# Nanobody side chains and a glutaredoxin domain from Anaerofustis

The target was a glutaredoxin domain-containing protein from Anaerofustis.

Target sequence: MSFKMYGMNSCIDCINAKKLLKEKNINYELIEITEDTTSMKEFLKLRDNLNEFVKVRQRSTIGVPFFVFDDGKMTFDVDEAIEHYKK

Starting nanobody, numbered sequentially along the chain: QVQLQESGGGLVQAGDSLRLSCTTSGSVSSLFVTGWFRQAPGEEREFGASILTNDVTFYADSVKGRFTISRDNAKNTVYLQMNSLKAEDTAVYYCAAVTPSTARREGKFQYWGQGTQVTVSS

A model of the two together, with the target as the first chain:
Amino acid sequence: MSFKMYGMNSCIDCINAKKLLKEKNINYELIEITEDTTSMKEFLKLRDNLNEFVKVRQRSTIGVPFFVFDDGKMTFDVDEAIEHYKK
Amino acid sequence: QVQLQESGGGLVQAGDSLRLSCTTSGSVSSLFVTGWFRQAPGEEREFGASILTNDVTFYADSVKGRFTISRDNAKNTVYLQMNSLKAEDTAVYYCAAVTPSTARREGKFQYWGQGTQVTVSS
């Protein structure tokens, strides 16, 4: 089971999620969406098109942290991501 | 109902390339994730690669950099391009797919092909 975490260095929820994942020895791919245009575009493909982001788009919030698994599981909640990882 | 059919397996030598195809039929518009798994004799089936409908991709560490998953929506086909093949890549390769609701709820692939053999000789 593998996943990507979309996040930003300036986001406190992202910082806390990274800390928790490290404490639990969980391997993942971090996508820092502000580091380059490729990373930002990959995130925007999700944010602009998925039903999970309807409220994010309506409220004009960024929508990070966001977790996407190799089987298509998606969540904004790091605890849900950890539970899915352990399956 | 979704049906998956793999093709493109065979016998190759180490260092060779091979492209697998997974053609889907039936209710294909309902699919969210299509992926490739592999199983060597006596081993558990392991994840290789997957692609989501928005083209986000995933790779197992053992194949990252050597394998590329891609999709041709016009042909309802997902490809696995396998480069720099090694003896340890010898396995039956399975195509698998899942709908959004099952992926969201369970994280389990629903549909599986019958598999195609890839054999890499030294």
């Amino acid at each position: 089971m593998s996943f990507k975490m979309y996040g930003m260095n300036s986001c406190i929820d992202c910082i806390n999620a990274k800390k928790l994942l490290k404490e639990k020895n969980i391997n993942y791919e971090l996508i820092e969406i502000t580091e380059d245009t490729t990373s930002m575009k990959e995130f925007l493909k999700l944010r602009d098109n998925l039903n999970e982001f309807v409220k994010v788009r309506q409220r004009s919030t960024i929508g990070v942290p966001f977790f996407v698994f190799d089987d298509g599981k998606m969540t904004f909640d790091v605890d849900e991501a950890i539970e899915h990882y352990k399956k | 109902q979704v049906q998956l059919q793999e093709s493109g397996g065979g016998l190759v030598q180490a260092g060779d390339s091979l492209r697998l195809s997974c053609t889907t039929s039936g209710s294909v518009s309902s699919l969210f994730v299509t992926g490739w798994f592999r199983q060597a004799p006596g081993e558990e089936r392991e994840f290789g690669a997957s692609i989501l409908t928005n083209d986000v991709t995933f790779y197992a560490d053992s194949v990252k950099g050597r394998f590329t998953i891609s999709r041709d929506n016009a042909k309802n086909t997902v490809y696995l391009q396998m480069n720099s093949l090694k003896a340890e890549d010898t396995a039956v390769y399975y195509c698998a797919a899942v709908t959004p609701s099952t992926a969201r709820r369970e994280g389990k692939f629903q549909y599986w092909g019958q598999g195609t053999q890839v054999t890499v000789s030294s």

All structures and binding effects described here were predicted by a model, not measured at the bench.

## CDR1 and CDR3 near the target's Asp71 and Met74

The first design made the replacement Val33→Lys in CDR1, and its predicted effect on binding was detrimental. Val33 had rested against the target's Asp71, but with lysine the model could not place the nanobody reliably. A positive charge beside an aspartate looks attractive on paper, yet lysine is also much longer than valine and may not have fitted. The starting sequence remained the reference, the best design so far.

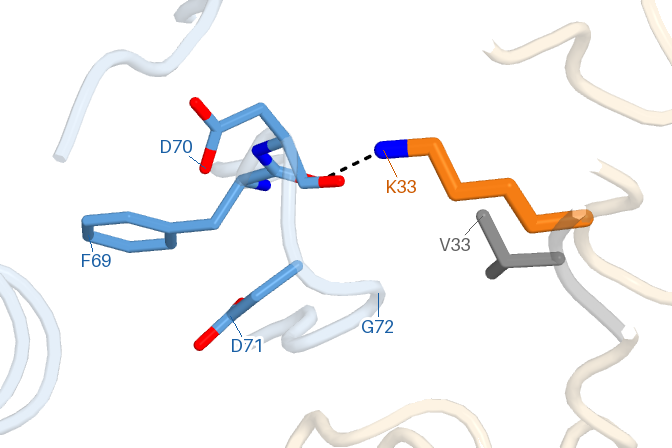
Val33→Lys near the target's Phe69 to Gly72, with the old side chain in gray, the new one in orange and target residues in blue. The close-ups each come from a single predicted structure, whose polar contacts are dashed; the text counts only contacts that most of the models share.

The binder with Pro100→Leu in CDR3 was predicted to outbind the reference. The proline had made no consistent contact, whereas leucine just reached the target's Met74. Leucine and methionine are compatible nonpolar partners, though with so light a touch, freeing the backbone from the proline ring may have mattered as much. This design became the reference.

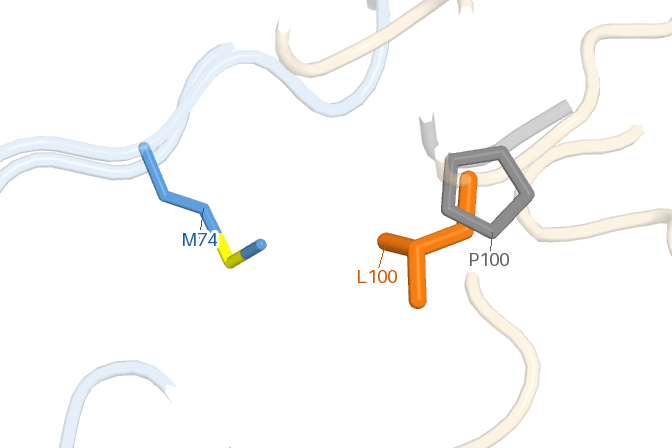
Pro100→Leu beside the target's Met74.

## CDR2 across the target's strands and adjoining surface

When Phe58→Lys was introduced in CDR2, the modelled complex was far weaker. Phe58 had lain across the target's strand residues Phe3, Lys4, Val68 and Phe69, along with Asp70 in the next loop. The lysine version had no dependable binding position. A flexible, charged chain was probably a poor substitute for a flat ring on this partly hydrophobic patch, and Phe58 stayed.

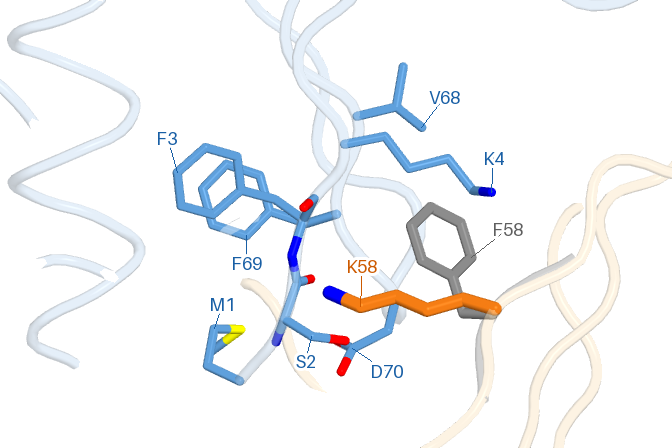
Phe58→Lys laid onto the earlier design's pose, with the target's Phe3, Lys4, Val68, Phe69 and Asp70.

The Val56→Ile replacement, also in CDR2, greatly enhanced predicted affinity. Valine had touched the target's Lys4 and Glu42. Isoleucine kept both and also reached Leu46, on the same helix as Glu42. Its extra carbon likely filled a hydrophobic gap while preserving valine's branching near the backbone. The new reference carried both Leu100 and Ile56.

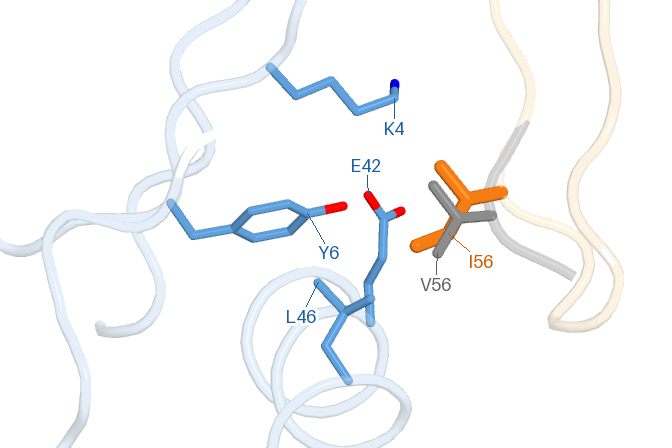
Val56→Ile among the target's Lys4, Tyr6, Glu42 and Leu46.

With Ser50→Ala in place in CDR2, the binder was predicted to fall far short of the reference. The serine had formed a hydrogen bond to the backbone of the target's Asp70, and without it the model found no convincing arrangement for the complex. Alanine lacks only the hydroxyl, which suggests that this bond helped anchor the target's loop. Ser50 was retained.

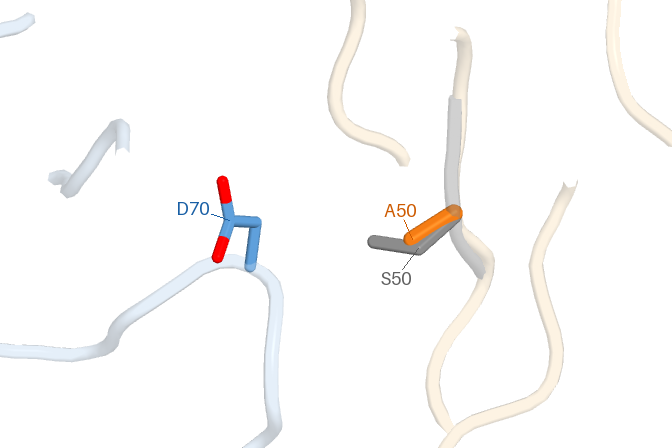
Ser50→Ala laid onto the earlier design's pose, next to the target's Asp70.

## CDR1 and the margins of the interface

Against the reference, Phe32→Leu in CDR1 gave much weaker computed binding. Phenylalanine had covered the target's Gly72 and Met74, while leucine held only Gly72. The binder's Ala103 also lost the target's Gly72, and its Phe109 lost the target's Asp70. Glycine leaves backbone exposed for a flat ring to lie on, and leucine seemed too small to span from there to the methionine. Phe32 was kept.

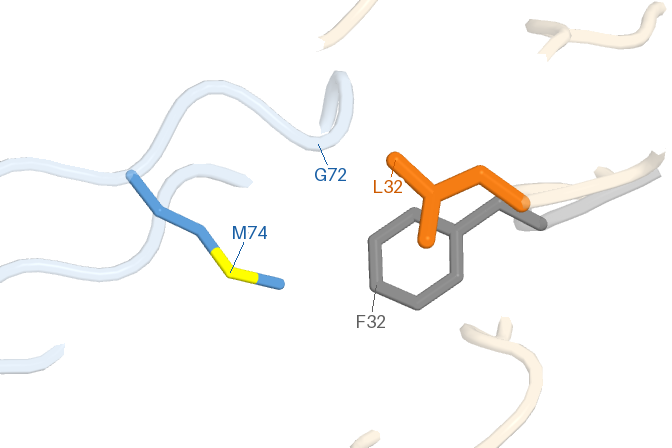
Phe32→Leu with the target's Gly72 and Met74.

Next door, the predicted effect of Leu31→Ile was strongly detrimental. Neither residue made a lasting contact with the target. Elsewhere, the binder's Val33 gained contact with the target's Asp71, and its Phe109 left the target's Asp70. These shifts did not readily explain so large a loss, although moving the branch closer to the backbone could have reshaped CDR1. Leu31 remained.

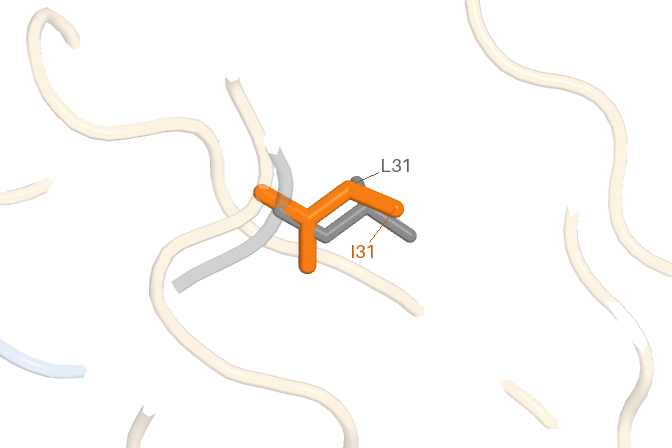
Leu31→Ile, with no target residue close enough to be drawn.

The binder with Gln110→Asp in CDR3 was expected to underperform the reference by a wide margin. Here too, neither side chain engaged the target. The binder's Phe58 picked up the target's Ser2, while its Phe109 again lost the target's Asp70. The added negative charge may have been unwelcome on a loop facing acidic target residues, but the contacts left the cause open. The replacement was dropped.

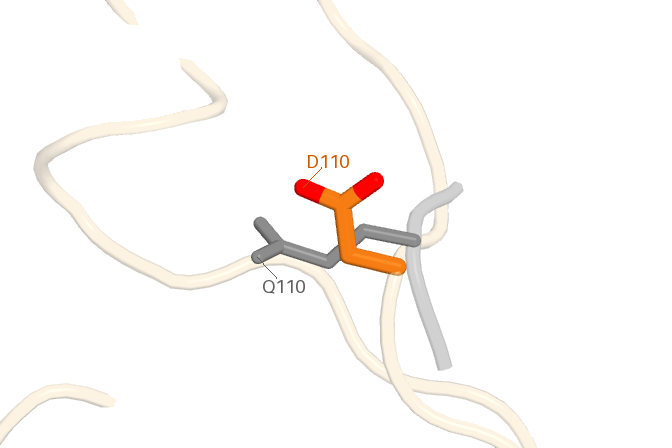
Gln110→Asp, without any target residue near enough to show.

When Tyr59→Asn was introduced in CDR2, the predicted complex was weaker. Tyrosine had grazed the target's Ser2, and asparagine made no regular contact. So faint an interaction hardly accounted for the result, and the ring may instead have helped support the stretch of binder carrying Phe58. The reference kept Tyr59.

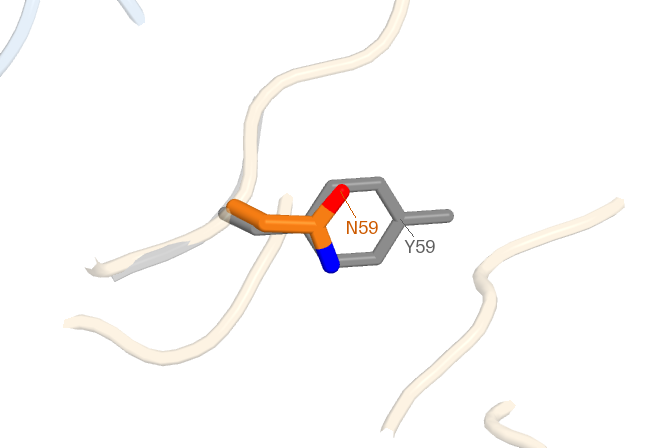
Tyr59→Asn, with no target residue in drawing range.

## Around the target's Asp71, Gly72 and Lys73

The Gly107→Leu replacement in CDR3 sharply reduced predicted affinity. Glycine had sat in light contact with the target's Asp71, Lys73 and His84, and the leucine version could not be docked with any certainty. A bulky hydrophobic group probably had little room among these polar residues. It was not carried forward.

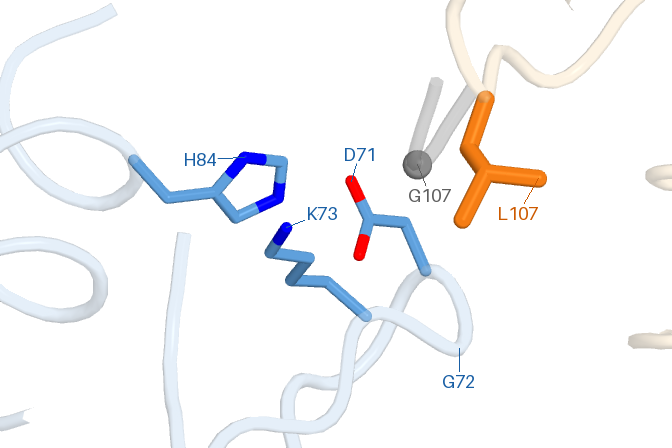
Gly107→Leu facing the target's Asp71, Gly72, Lys73 and His84.

With Gly107→Thr at the same position, the binder was predicted to bind far less well than the reference. Threonine pressed against the target's Asp71, Gly72 and Lys73, while the binder's Val33 and Leu52 gained the target's Asp71 and Gly72, respectively. However, the binder's Arg104 lost its salt bridge to the target's Glu52, its Ala103 lost Gly72, and its Ile56 lost Glu42. The new contacts apparently came at the cost of shifting the binder off better ones, so glycine stayed.

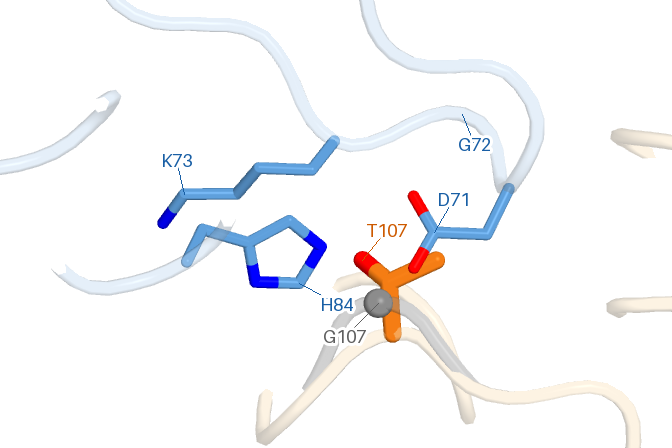
Gly107→Thr with the target's Asp71, Gly72, Lys73 and His84.

Back in CDR1, Val33→Thr gave weaker modelled binding than the reference. By this stage valine only brushed the target's Asp70, Asp71 and Gly72. Threonine sat against Asp71 and hydrogen-bonded to its backbone, and the binder's Arg105 gained a backbone hydrogen bond with the target's Lys73. The contacts alone would have suggested a gain. Since lysine had also fared worse, this position may prefer a compact nonpolar group, perhaps because burying a polar one costs more than it returns. Val33 was kept.

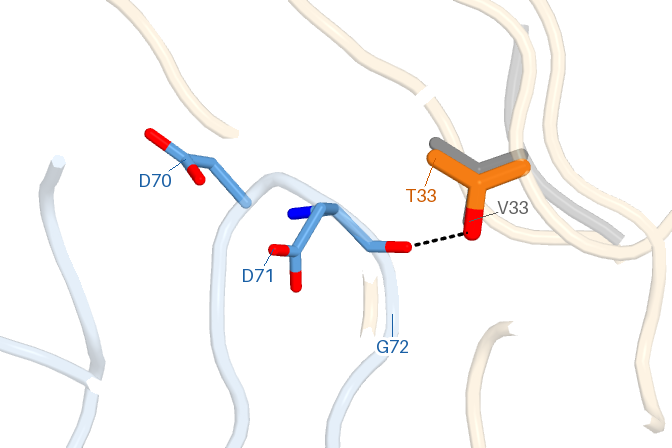
Val33→Thr beside the target's Asp70, Asp71 and Gly72.

The computed effect of Gly107→Ala in CDR3 was highly unfavorable. In place of glycine's light touch, the methyl group leaned on the target's Asp71 and Lys73. The binder's Arg104 lost its backbone hydrogen bond with that lysine, and its Ala103 and Phe109 lost the target's Gly72 and Asp70, respectively. Leucine, threonine and alanine had all done badly, suggesting that the loop needed either the space glycine leaves or the backbone angles it permits. The reference was unchanged.

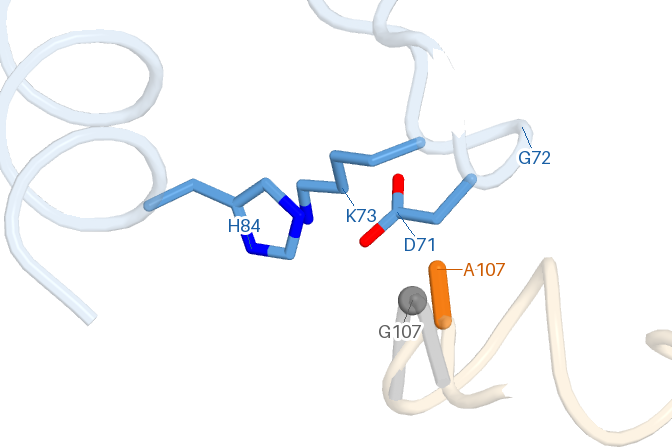
Gly107→Ala near the target's Asp71, Gly72, Lys73 and His84.

## The CDR2 aromatic site and the middle of CDR3

The binder with Phe58→Asp was predicted to trail the reference by a long way. The ring's contacts with the target's Phe3, Lys4, Val68, Phe69 and Asp70 gave way to a complex with no well-defined geometry. Aspartate might have paired with Lys4, but it offered little nonpolar surface and would have sat near Asp70. With both charges faring poorly, loss of the ring looked like the shared problem, and Phe58 remained.

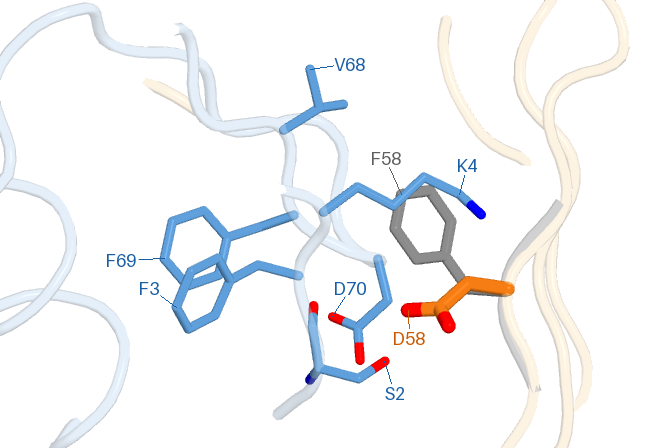
Phe58→Asp laid onto the earlier design's pose, with the target's Ser2 to Lys4 and Val68 to Asp70.

When Ala103→Tyr was introduced in CDR3, the complex was predicted to be much weaker. Alanine had fitted against the target's Gly72, and with tyrosine the binder's placement became uncertain. The binder's Phe32 already lay on that glycine, so another ring probably crowded a spot suited to a methyl group. Ala103 stayed.

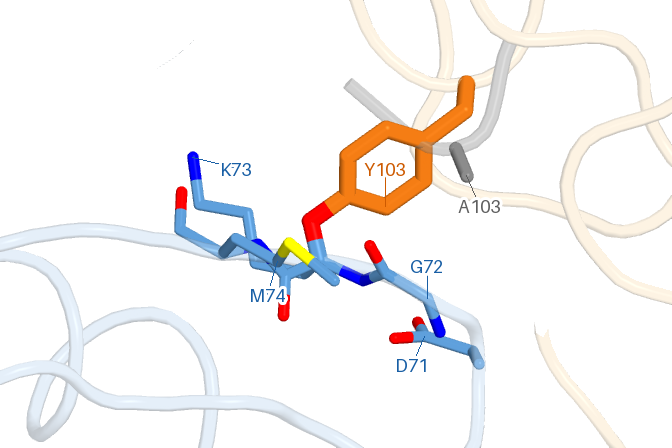
Ala103→Tyr beside the target's Asp71 to Met74.

The Phe58→Met replacement greatly reduced expected affinity. Methionine is hydrophobic and fairly large, yet it too gave no trustworthy binding position to replace the ring's fit on the target's strands. Taken with lysine and aspartate, this implied that hydrophobicity alone was insufficient and that phenylalanine's flat, rigid shape mattered. Phe58 was again retained.

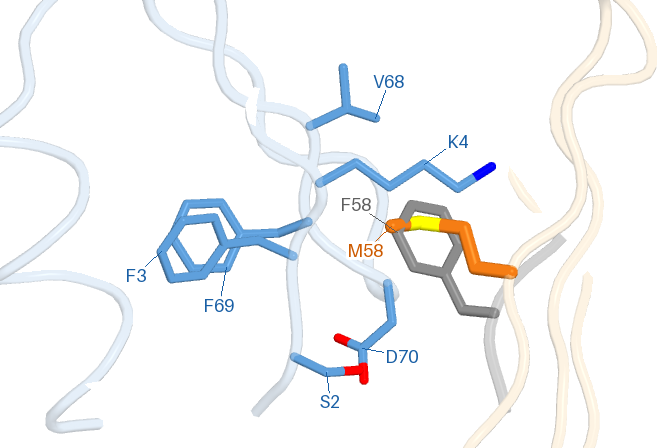
Phe58→Met with the target's Ser2 to Lys4 and Val68 to Asp70.

With Thr102→Arg in CDR3, the binder appeared to match the reference in predicted binding. Neither threonine nor arginine held a contact with the target. The side chain presumably pointed into solvent, where extra length and charge made little difference. The reference kept Thr102.

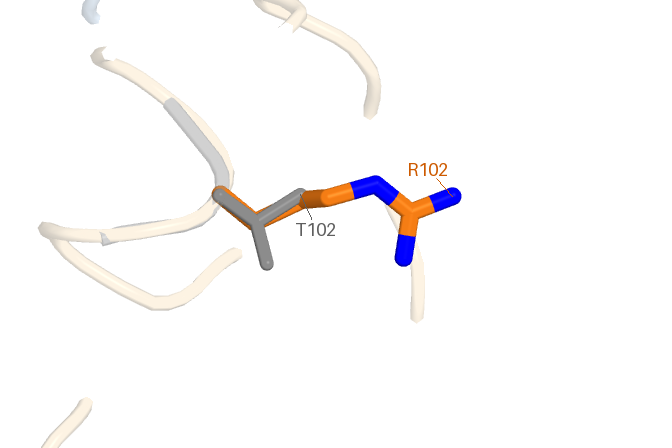
Thr102→Arg, with no target residue close enough to appear.

## CDR2 along the target's Lys45 to Leu50

Compared with the reference, Asn54→Phe in CDR2 gave stronger predicted binding. Asparagine had only skimmed the target's Lys45 and Leu46. Phenylalanine settled against both and extended to Asn49 on the same helix and Leu50 just beyond it. The leucines and the carbon chain of the lysine likely offered a nonpolar shelf that a small amide could not cover. This design became the reference.

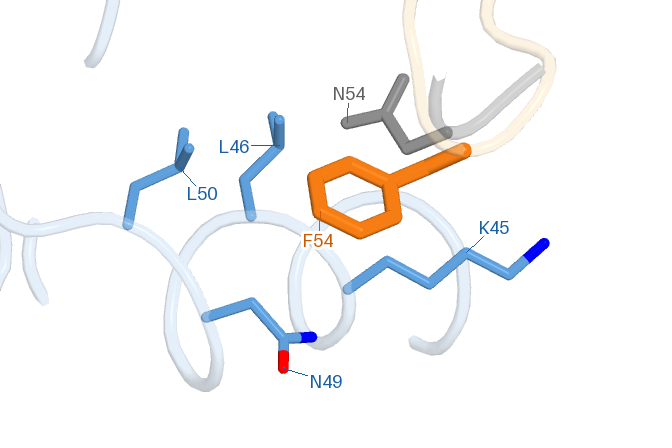
Asn54→Phe with the target's Lys45, Leu46, Asn49 and Leu50.

## The complete interface

The best design overall combined Pro100→Leu, Val56→Ile and Asn54→Phe. It was predicted to bind far better than the starting nanobody, and its interface was modelled with confidence.

Final sequence: QVQLQESGGGLVQAGDSLRLSCTTSGSVSSLFVTGWFRQAPGEEREFGASILTFDITFYADSVKGRFTISRDNAKNTVYLQMNSLKAEDTAVYYCAAVTLSTARREGKFQYWGQGTQVTVSS

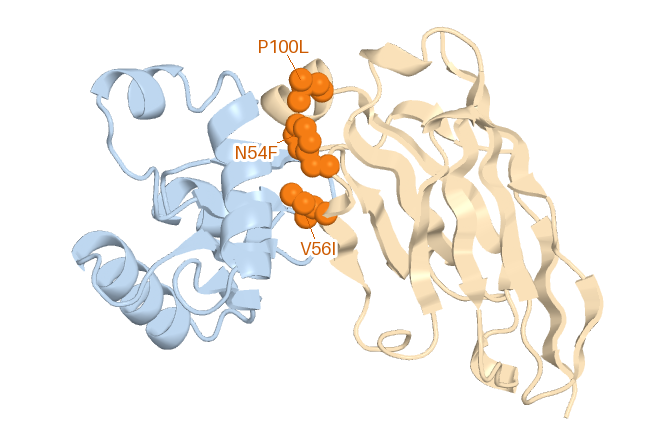
The whole final complex, with the target in pale blue, the binder in pale orange and the side chains that differ from the start as orange spheres.

The predictions favored hydrophobic coverage of the target's helix around Leu46, supplied by the binder's Ile56 and Phe54. They also favored an aromatic ring at binder position 58 over the target's Phe3, Lys4, Val68 and Phe69, and another at position 32 across its Gly72 and Met74. Leucine was preferred to proline at binder position 100, despite little direct contact.

Around the target's Asp70 to Lys73, the predictions favored a close fit, with a hydroxyl at binder position 50, valine at 33, a small side chain at 103 and glycine at 107. The binder's Arg104 held a salt bridge to the target's Glu52 and a backbone hydrogen bond with its Lys73. The binder's Thr57 made a backbone hydrogen bond with the target's Lys4, and its Phe47 and Phe109 lay against the target's Asp70 and Asp71, respectively. These supporting residues were never replaced, so their roles were inferred from the structure alone.

The predictions argued against giving up the ring at binder position 32 or 58, removing the Ser50 hydroxyl, adding bulk at 103 or 107, or making 33 polar. They also argued against assuming that binder residues with little or no contact are free to change: position 102 accepted arginine, but the replacements at 31, 59 and 110 all lowered computed binding.